# An antibody Fv against a DUF2508 family protein

Target, a DUF2508 family protein from Clostridia: MDWDKEIRFLKKLLKQYKSEFDRLVRNGKTYEYENINEYHRKVFERELIIQNIESRIELCKNRRLL

Starting Fv, numbered sequentially along each chain: VH: QVQLVQSGAEVKKPGSSVKVSCKASGGSISDYAISWVRQAPGQGLEWMGWIIAYNGNTNYAQKFQGRVIITADESSNTAYMELNSLKSEDTAVYYCAKVVPVVVYVGGEWNYYKDMIWGQGTMVTVSS VL: DIVLTQTPLSLPVSLGDQASISCRSSQSLLTESGNTYLHWYLQKPGQSPKLLIYKVSNRASGVPDRFSGSGSGTDFTLKISRVEAEDLGVYFCSQSIYGFRYTFGAGTKLELK

The two are predicted to dock like this:
């Protein structure tokens, strides 16, 4: 496995998800009209995805050292 | 306002099981995650696991893997934590806590964090 | 698991004192997204924990500005500029770096001399 290539891919993915998450949070005051709980669920889910990508990056860094 | 009300105190013998309930009002248990956290007398807080009730996904702390079962019943708006093979060191107050995502405008920018709404706690005493 | 070490475990104060509580993490809580997932809770006697500070230095809604947090990577501090009676209780640091398997410090009891 080329761990440096995987880390670069995951960092690019992280940047995309982080940008989308930041826009979702900024749009909070213009809440999508269906359900405030649905908006908060989306915010919750997107942060979990970001944290998953962050943990995968750390895993790749640890395997690279081996 | 979301409130979590837990079942009452229990006294158990070693080797038995306990099932603590956590009923929500003013909101749904299925919106986000419900965590279970315990606190032994004079000790700190210990995260046991959580459930994301709307999809049934669970995650357990490694220490409790194989002994803890966290479930949710949407129709009764109640989450449950079952701890099996009880030992005296399992004597603790058991809390449920519901994740509450918070989005606020502070200091000229939008901020996000996860707050928690906690139940009142359930004392479980394990003694021979 | 990530271990959080708090000092001191007991902090006697007089009302109006400044208080300072430390938390050290066994590994960095800073991630590639630039977030640092260290939080502070207060548990008053007979109550459940309440969030005070999220992500090192941000006050949760309704938390007075006498509470401030600081730190980086592995070393973190909570300060109370003027202790009031309502501030007494046990303070916990907590980490949520990967969204689950949270851990907590052992707590610091803020109590009157």
């Amino acid at each position: 496995m080329d761990w440096d290539k995987e880390i670069r891919f995951l960092k690019k993915l992280l940047k995309q998800y982080k940008s989308e998450f930041d826009r979702l949070v900024r749009n909070g005051k213009t809440y999508e009209y269906e359900n405030i709980n649905e908006y908060h669920r989306k915010v919750f889910e997107r942060e979990l995805i970001i944290q998953n990508i962050e943990s995968r990056i750390e895993l790749c860094k640890n395997r690279r050292l081996l | 306002q979301v409130q979590l009300v837990q079942s009452g105190a229990e006294v158990k013998k070693p080797g038995s099981s306990v099932k603590v309930s956590c009923k929500a009002s003013g909101g749904s248990i299925s919106d986000y995650a419900i965590s279970w956290v315990r606190q032994a007398p004079g000790q700190g807080l210990e995260w046991m696991g959580w459930i994301i009730a709307y999809n049934g996904n669970t995650n357990y702390a490694q220490k409790f893997q194989g002994r803890v079962i966290i479930t949710a019943d949407e129709s009764s708006n109640t989450a449950y934590m079952e701890l099996n093979s009880l030992k005296s060191e399992d004597t603790a107050v058991y809390y449920c806590a519901k994740v509450v995502p918070v989005v606020v405008y502070v200091g000229g920018e939008w901020n996000y964090y996860k707050d928690m709404i906690w139940g009142q706690g359930t004392m479980v005493t394990v003694s021979s | 698991d990530i271990v959080l070490t708090q000092t001191p475990l007991s902090l006697p104060v007089s009302l109006g004192d400044q208080a300072s509580i430390s938390c050290r993490s066994s590994q960095s809580l800073l991630t590639e997204s630039g977030n640092t997932y260290l939080h502070w809770y207060l548990q008053k006697p007979g109550q459940s924990p309440k969030l005070l500070i999220y992500k090192v230095s941000n006050r949760a809604s309704g938390v007075p500005d006498r509470f401030s947090g600081s730190g980086s990577g592995t070393d973190f501090t909570l300060k109370i500029s003027r202790v009031e009676a309502e501030d007494l209780g046990v303070y916990f640091c907590s980490q949520s770096i990967y969204g689950f398997r949270y851990t907590f410090g052992a707590g610091t009891k803020l109590e009157l001399k």

All structures and binding effects here are computational predictions rather than experimental measurements.

## The heavy-chain loops and CDR-L1

Trial 1 combined heavy W50Y/Y54D with light E32F. In CDR-H2, W50 lay against target F44 and L48, and Y54 against target R41 and E45. In CDR-L1, E32 formed salt bridges with target K11 and K61. Due to these changes, the predicted interaction was severely undermined, and the starting design remained the working design. No reliable pose emerged, though placing an aspartate beside target E45 may have been costly.

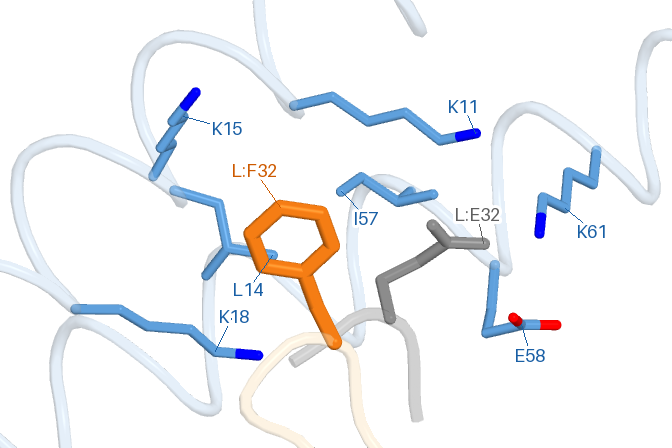
Light E32F near target K11, I57 and K61, with the old side chain gray, the new one orange and target residues blue. Throughout, dashed lines are the polar contacts of just the one model drawn; the text goes by what most predictions agree on, which may be fewer bonds.

Trial 2 paired heavy W110Y with light E32D. W110, in CDR-H3, covered target V25, R26 and K29, while E32 bridged the two lysines. Introducing the pair was predicted to lower binding sharply. Again the pose was uncertain. Both replacements preserved chemical character but shortened reach, and neither could be blamed individually.

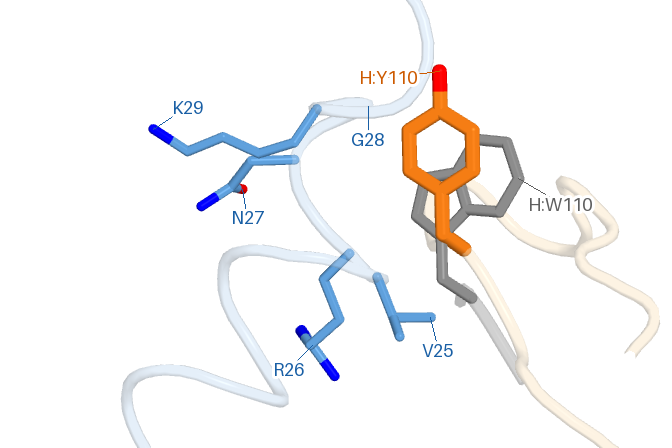
Heavy W110Y near target V25, R26 and K29.

Trial 3 made light T31S/S33Y/Y37W, altering three CDR-L1 residues that hydrogen-bonded to target E54. Per the model, binding moved steeply downward. The variant could not be placed with confidence, so disruption of this polar cluster by bulkier rings was only a possible explanation.

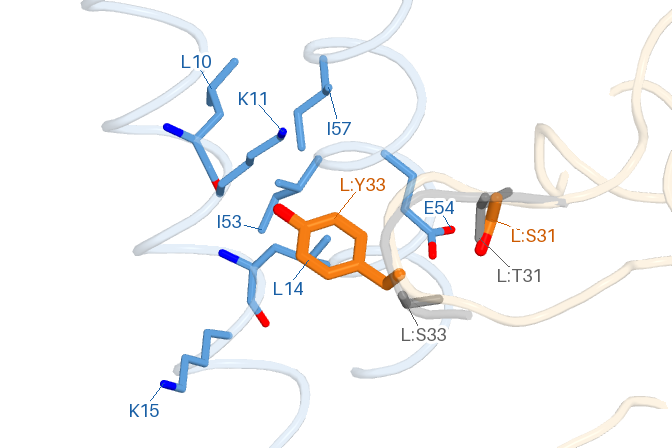
Light T31S/S33Y near target L14, E54 and I57, with the variant laid onto the earlier design's pose.

## Around target F44 and E47

Trial 4 joined heavy Y54W/Y112H to light Y37N. Heavy Y54 hydrogen-bonded to target E45. Heavy Y112, in CDR-H3, bonded to target E47 amid F21, V25 and V43, and light Y37 touched target Q51 and E54. All told, the variant was predicted to bind more strongly, and it became the working design. Heavy W54 kept its bond and also reached target F44, heavy H112 retained target F21 and E47, and light N37 made little contact. The broader indole may have helped, but no change was tested alone.

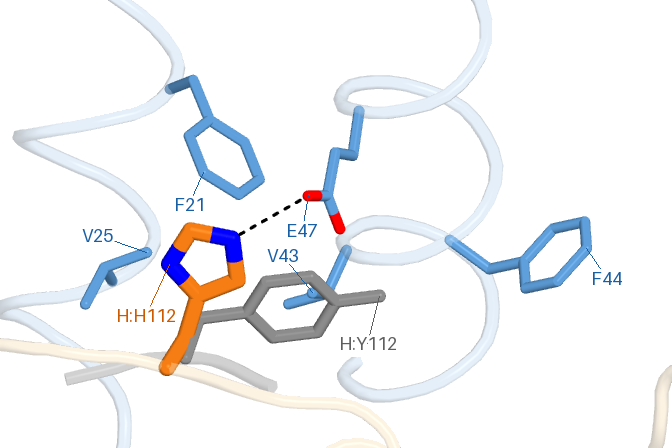
Heavy Y112H near target F21, V43 and E47.

Trial 5 combined heavy P101Q with light Y98Q/F100L. P101, in CDR-H3, rested on target H40 and V43. In CDR-L3, Y98 lay along target E54, S55 and E58, and F100 against target F44, E47, L48 and Q51. The predicted effect on binding was strongly detrimental. Light L100 kept the same partners, but light Q98 held only a backbone bond to target Q51. Heavy Q101 shifted toward target Y39, and heavy H112 lost its bond to target E47. Reduced aromatic surface and the loss of proline's rigidity were plausible costs.

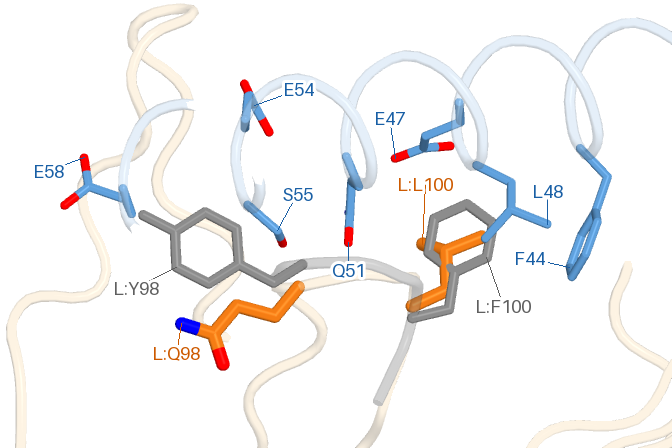
Light Y98Q/F100L near target F44, L48, Q51 and S55.

Trial 6 paired heavy N55L with light S33R. N55, in CDR-H2, only grazed target E45, whereas S33 touched target K18 and hydrogen-bonded to E54. With both changes, binding was expected to decrease relative to the working design. Heavy L55 remained peripheral, while light R33 formed salt bridges with target E47 and E54. These contacts did not explain the decline, although arginine's proximity to target K18 may have offset the attraction.

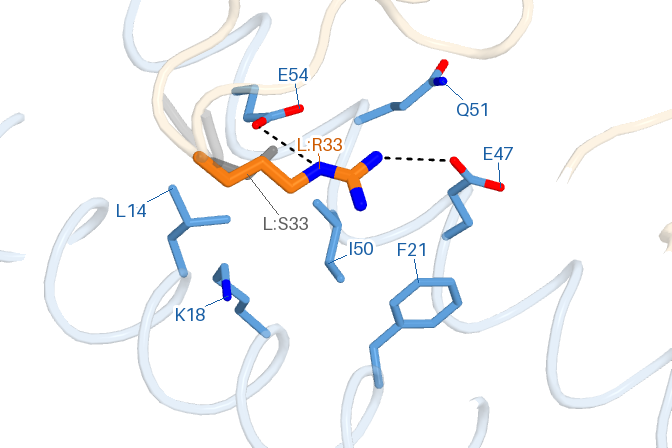
Light S33R near target K18, E47 and E54.

Trial 7 made heavy D31Y/K114N. D31, in CDR-H1, formed a salt bridge with target R41, and K114, in CDR-H3, formed one with target E47. Due to these changes, the modelled interaction was reinforced, and both were carried forward. Heavy Y31 spread across target N37, E38 and R41, heavy N114 hydrogen-bonded to target E47, and heavy Y32 gained bonds to target N37 and H40. Packing and neutral hydrogen bonds apparently outweighed the salt bridges, whose charges are costly to strip of water.

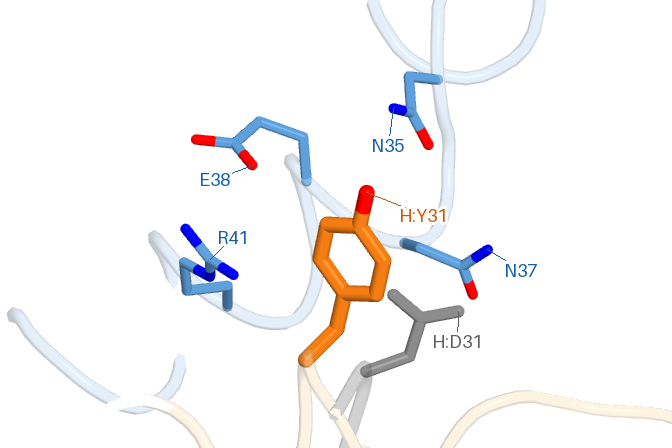
Heavy D31Y near target N37, E38 and R41.

Trial 8 combined heavy H112Y with light F100D. H112 touched target F21 and E47, and F100 covered the patch around target F44 and L48. Introducing them was predicted to lower binding greatly. Heavy Y112 reproduced the histidine's contacts, but light D100 made no lasting contact. The likelier cause was therefore the aspartate, which uncovered a hydrophobic patch and brought negative charge near target E47.

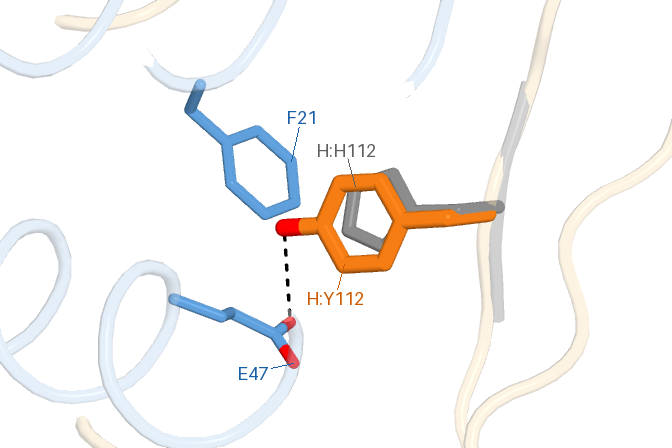
Heavy H112Y near target F21 and E47.

## The light-chain loops and the target's polar face

Trial 9 made light N37R/I97T/G99N. Light N37 brushed target E47 and Q51. In CDR-L3, I97 skimmed target Q51, and G99 bonded to it through the backbone. Per the model, binding moved upward, giving a new working design. Light R37 bridged target E47 and E54, light N99 added hydrogen bonds to target N52, and light T97 stayed marginal. A cation between two carboxylates, together with a newly engaged amide, probably compensated for the backbone bonds lost nearby.

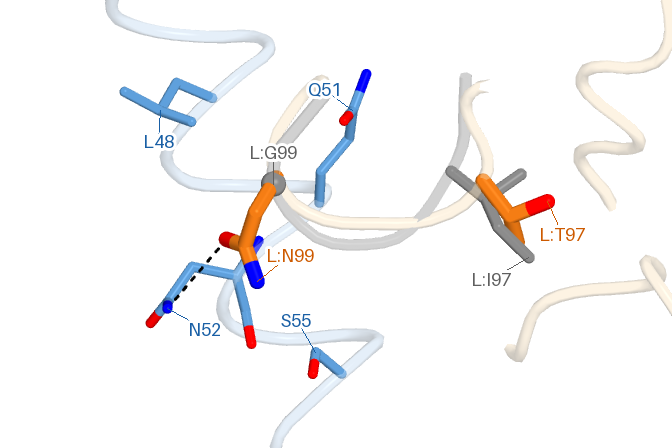
Light I97T/G99N near target Q51, N52 and S55.

Trial 10 paired heavy Y31N with light E32S. Y31 covered target N37, E38 and R41, while E32 still paired with target K11 and K61. All told, the variant was predicted to bind about as well, and the working design was kept. Heavy N31 retained target N37 and R41, and light S32 touched only target I57. The lysine salt bridges thus seemed dispensable here, perhaps because water competed for them.

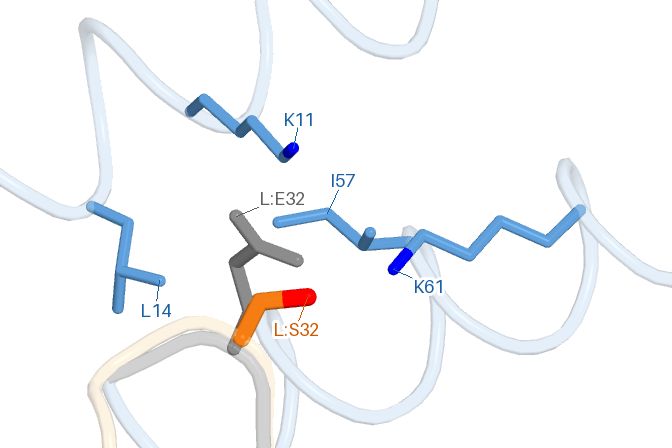
Light E32S near target K11, I57 and K61.

Trial 11 combined heavy Y31R with light Y98R/N99Q. Y31 lay against target R41 and its neighbors, Y98 along target E54, S55 and E58, and N99 bonded to target N52. The computed effect on binding was highly detrimental. Heavy R31 touched only target N37, and heavy Y32 lost its hydrogen bonds. Light R98 found no salt bridge, and light Q99 traded its bonds with target N52 for others with Q51 and S55. Lost ring packing and repulsion from target R41 may both have contributed.

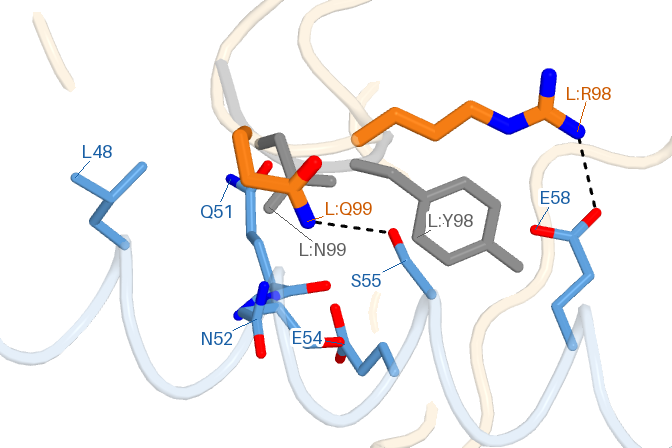
Light Y98R/N99Q near target Q51, N52, S55 and E58.

Trial 12 paired heavy N111R with light S33T. N111, in CDR-H3, scarcely reached target V25, and S33 touched target L14 and K18 while bonding to E54. With these substitutions, binding was expected to stay level, and neither was adopted. Heavy R111 remained at the margin. Light T33 kept the bond to target E54 and added a backbone bond, suggesting that another small hydroxyl side chain fitted this site.

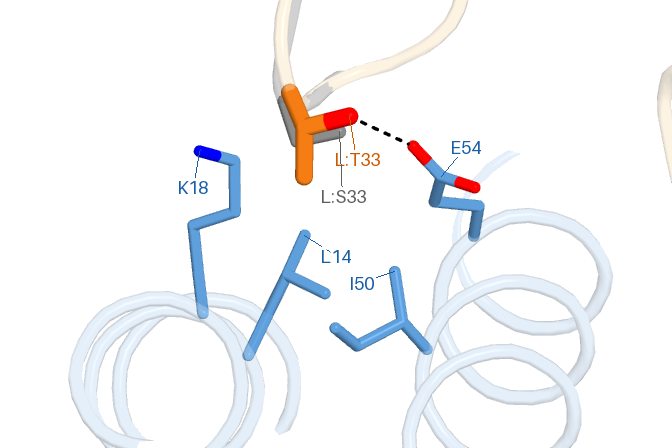
Light S33T near target L14, K18 and E54.

## The aromatic contacts and their neighbors

Trial 13 joined heavy Y31N/I52T to light Y98E. Y31 covered target N37, E38 and R41, I52 in CDR-H2 met target F44, and Y98 lay along target E54, S55 and E58. Due to these changes, the predicted interaction was undermined. Heavy N31 touched only target N37, heavy T52 still met target F44, and light E98 kept just a backbone bond to target Q51. Since Y31N had been tolerated in trial 10, suspicion fell on the other two, especially a glutamate placed on an acidic surface.

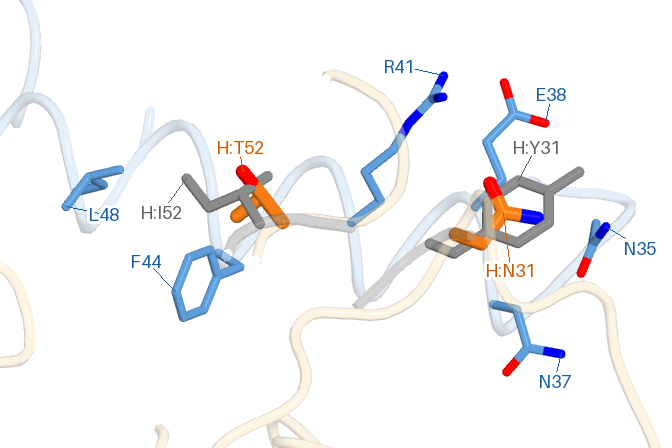
Heavy Y31N/I52T near target N37, R41 and F44.

Trial 14 combined heavy Y32L/N111I with light Y98T. Heavy Y32, in CDR-H1, hydrogen-bonded to target N37 and H40, N111 was near target V25, and Y98 covered target S55 and its flanking glutamates. Introducing the three changes was predicted to lower binding. Heavy L32 and I111 had no stable partners, and light T98 only skimmed the surface. Neither tyrosine's replacement reproduced its contacts, which probably accounted for the loss.

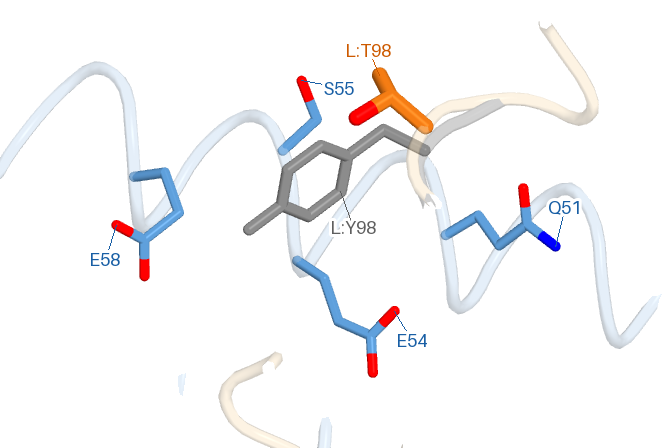
Light Y98T near target E54, S55 and E58.

Trial 15 made light T31I/N99G/F100Y. T31 bonded to target E54, N99 bonded to target N52, and F100 sat against target F44 and L48. Per the model, binding moved downward. Light I31 lost its bond, and light G99 no longer reached target N52. Light Y100 gained a bond to target E47, but heavy N114 lost its own. The added hydroxyl seemed to replace an existing partner while polar contacts disappeared elsewhere.

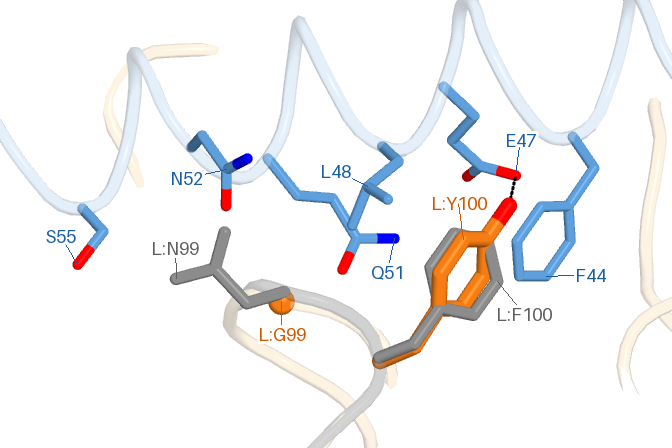
Light N99G/F100Y near target F44, E47 and N52.

Trial 16 joined heavy W50L to light S33N/F100W. W50 rested on target L48, S33 bonded to target E54, and F100 touched target F44, E47, L48 and Q51. All told, the variant was predicted to bind more weakly. Heavy L50 left target L48, light N33 lost the bond to target E54, and light W100 no longer packed against target E47 or Q51. Moving bulk from one chain to the other apparently failed to restore the fit.

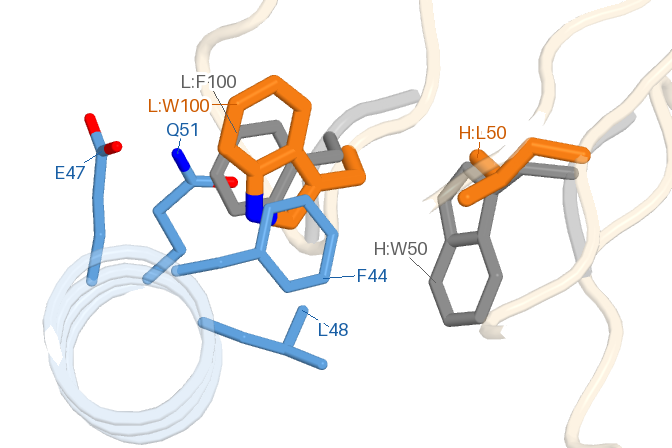
Heavy W50L and light F100W near target F44, L48 and Q51.

Trial 17 made light R37Y/S96N/Y98L. Light R37 bridged target E47 and E54, S96 in CDR-L3 grazed target Q51, and Y98 spanned target E54, S55 and E58. The predicted effect on binding was detrimental. Light Y37 offered a hydrogen bond to target E54 in place of the salt bridges, light N96 stayed marginal, and light L98 reached only target S55. Poorer charge pairing and reduced coverage were both likely causes.

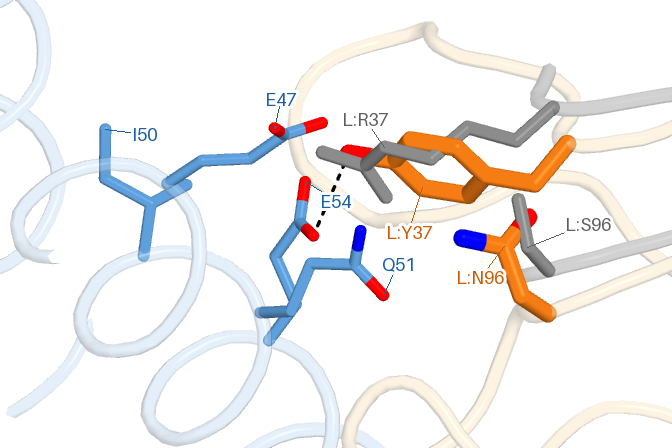
Light R37Y/S96N near target E47, Q51 and E54.

Trial 18 combined heavy N111H/N114H with light Y98S. N111 bordered target V25, N114 bonded to target E47, and Y98 lay along the helix at target S55. With these changes, binding was expected to decrease substantially. Heavy H111 had no steady partner, and heavy H114 kept the bond while touching target F44. Light S98 made only a backbone bond to target Q51, and light N99 lost a bond to target N52. Removing the tyrosine probably mattered, though the histidines may have shared the cost.

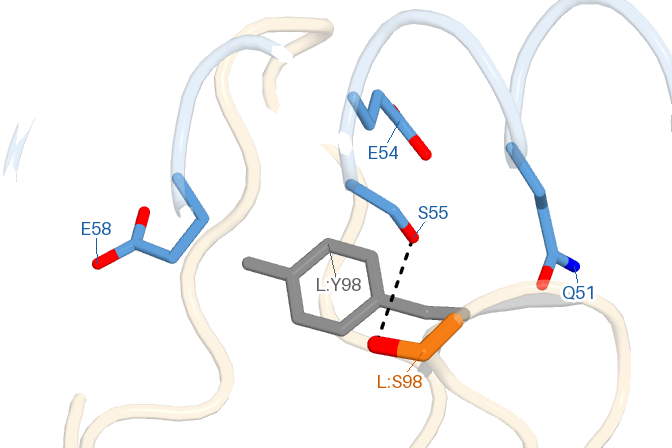
Light Y98S near target Q51, S55 and E58.

## The whole interface

The best design came from trial 9 and carried heavy D31Y/Y54W/Y112H/K114N and light Y37R/I97T/G99N. It had a confidently modelled interface and was predicted to bind far better than the starting Fv.

Final sequence: VH: QVQLVQSGAEVKKPGSSVKVSCKASGGSISYYAISWVRQAPGQGLEWMGWIIAWNGNTNYAQKFQGRVIITADESSNTAYMELNSLKSEDTAVYYCAKVVPVVVYVGGEWNHYNDMIWGQGTMVTVSS VL: DIVLTQTPLSLPVSLGDQASISCRSSQSLLTESGNTRLHWYLQKPGQSPKLLIYKVSNRASGVPDRFSGSGSGTDFTLKISRVEAEDLGVYFCSQSTYNFRYTFGAGTKLELK

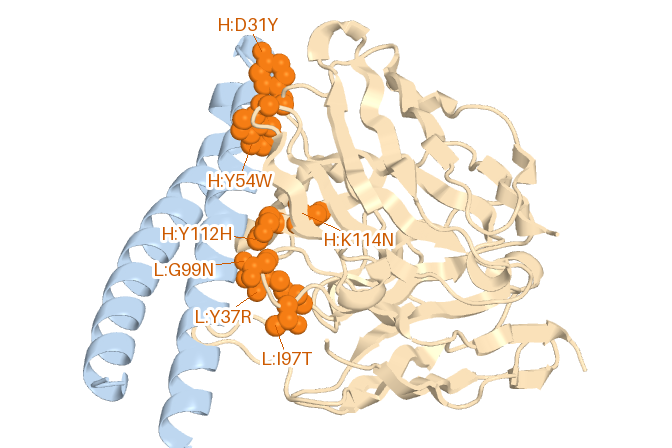
The final complex, with the target pale blue, the binder pale orange and side chains that differ from the start as orange spheres.

Because changes always came in groups, preferences at single positions remained inferences. The predictions favored hydrophobic cover over target F44 and L48, supplied by heavy W50 and I52 and light F100. They also favored aromatic rings along the helix: heavy Y32 at target N37 and H40, heavy W54 at target R41 and E45, and light Y98 across target E54, S55 and E58. Every variant lacking light Y98 or F100 was predicted to bind more weakly.

For target E47 and E54, the predictions favored arginine at light 37, supported by neutral hydrogen-bond donors at heavy 112 and 114 and small hydroxyl side chains at light 31 and 33. Asparagine at light 99 suited target N52. Heavy 31 and 111 and light 32 tolerated some substitutions. The predictions argued against placing acidic residues beside the target's glutamates, putting large side chains at light 33, and giving up close aromatic packing for a charge that might find no partner.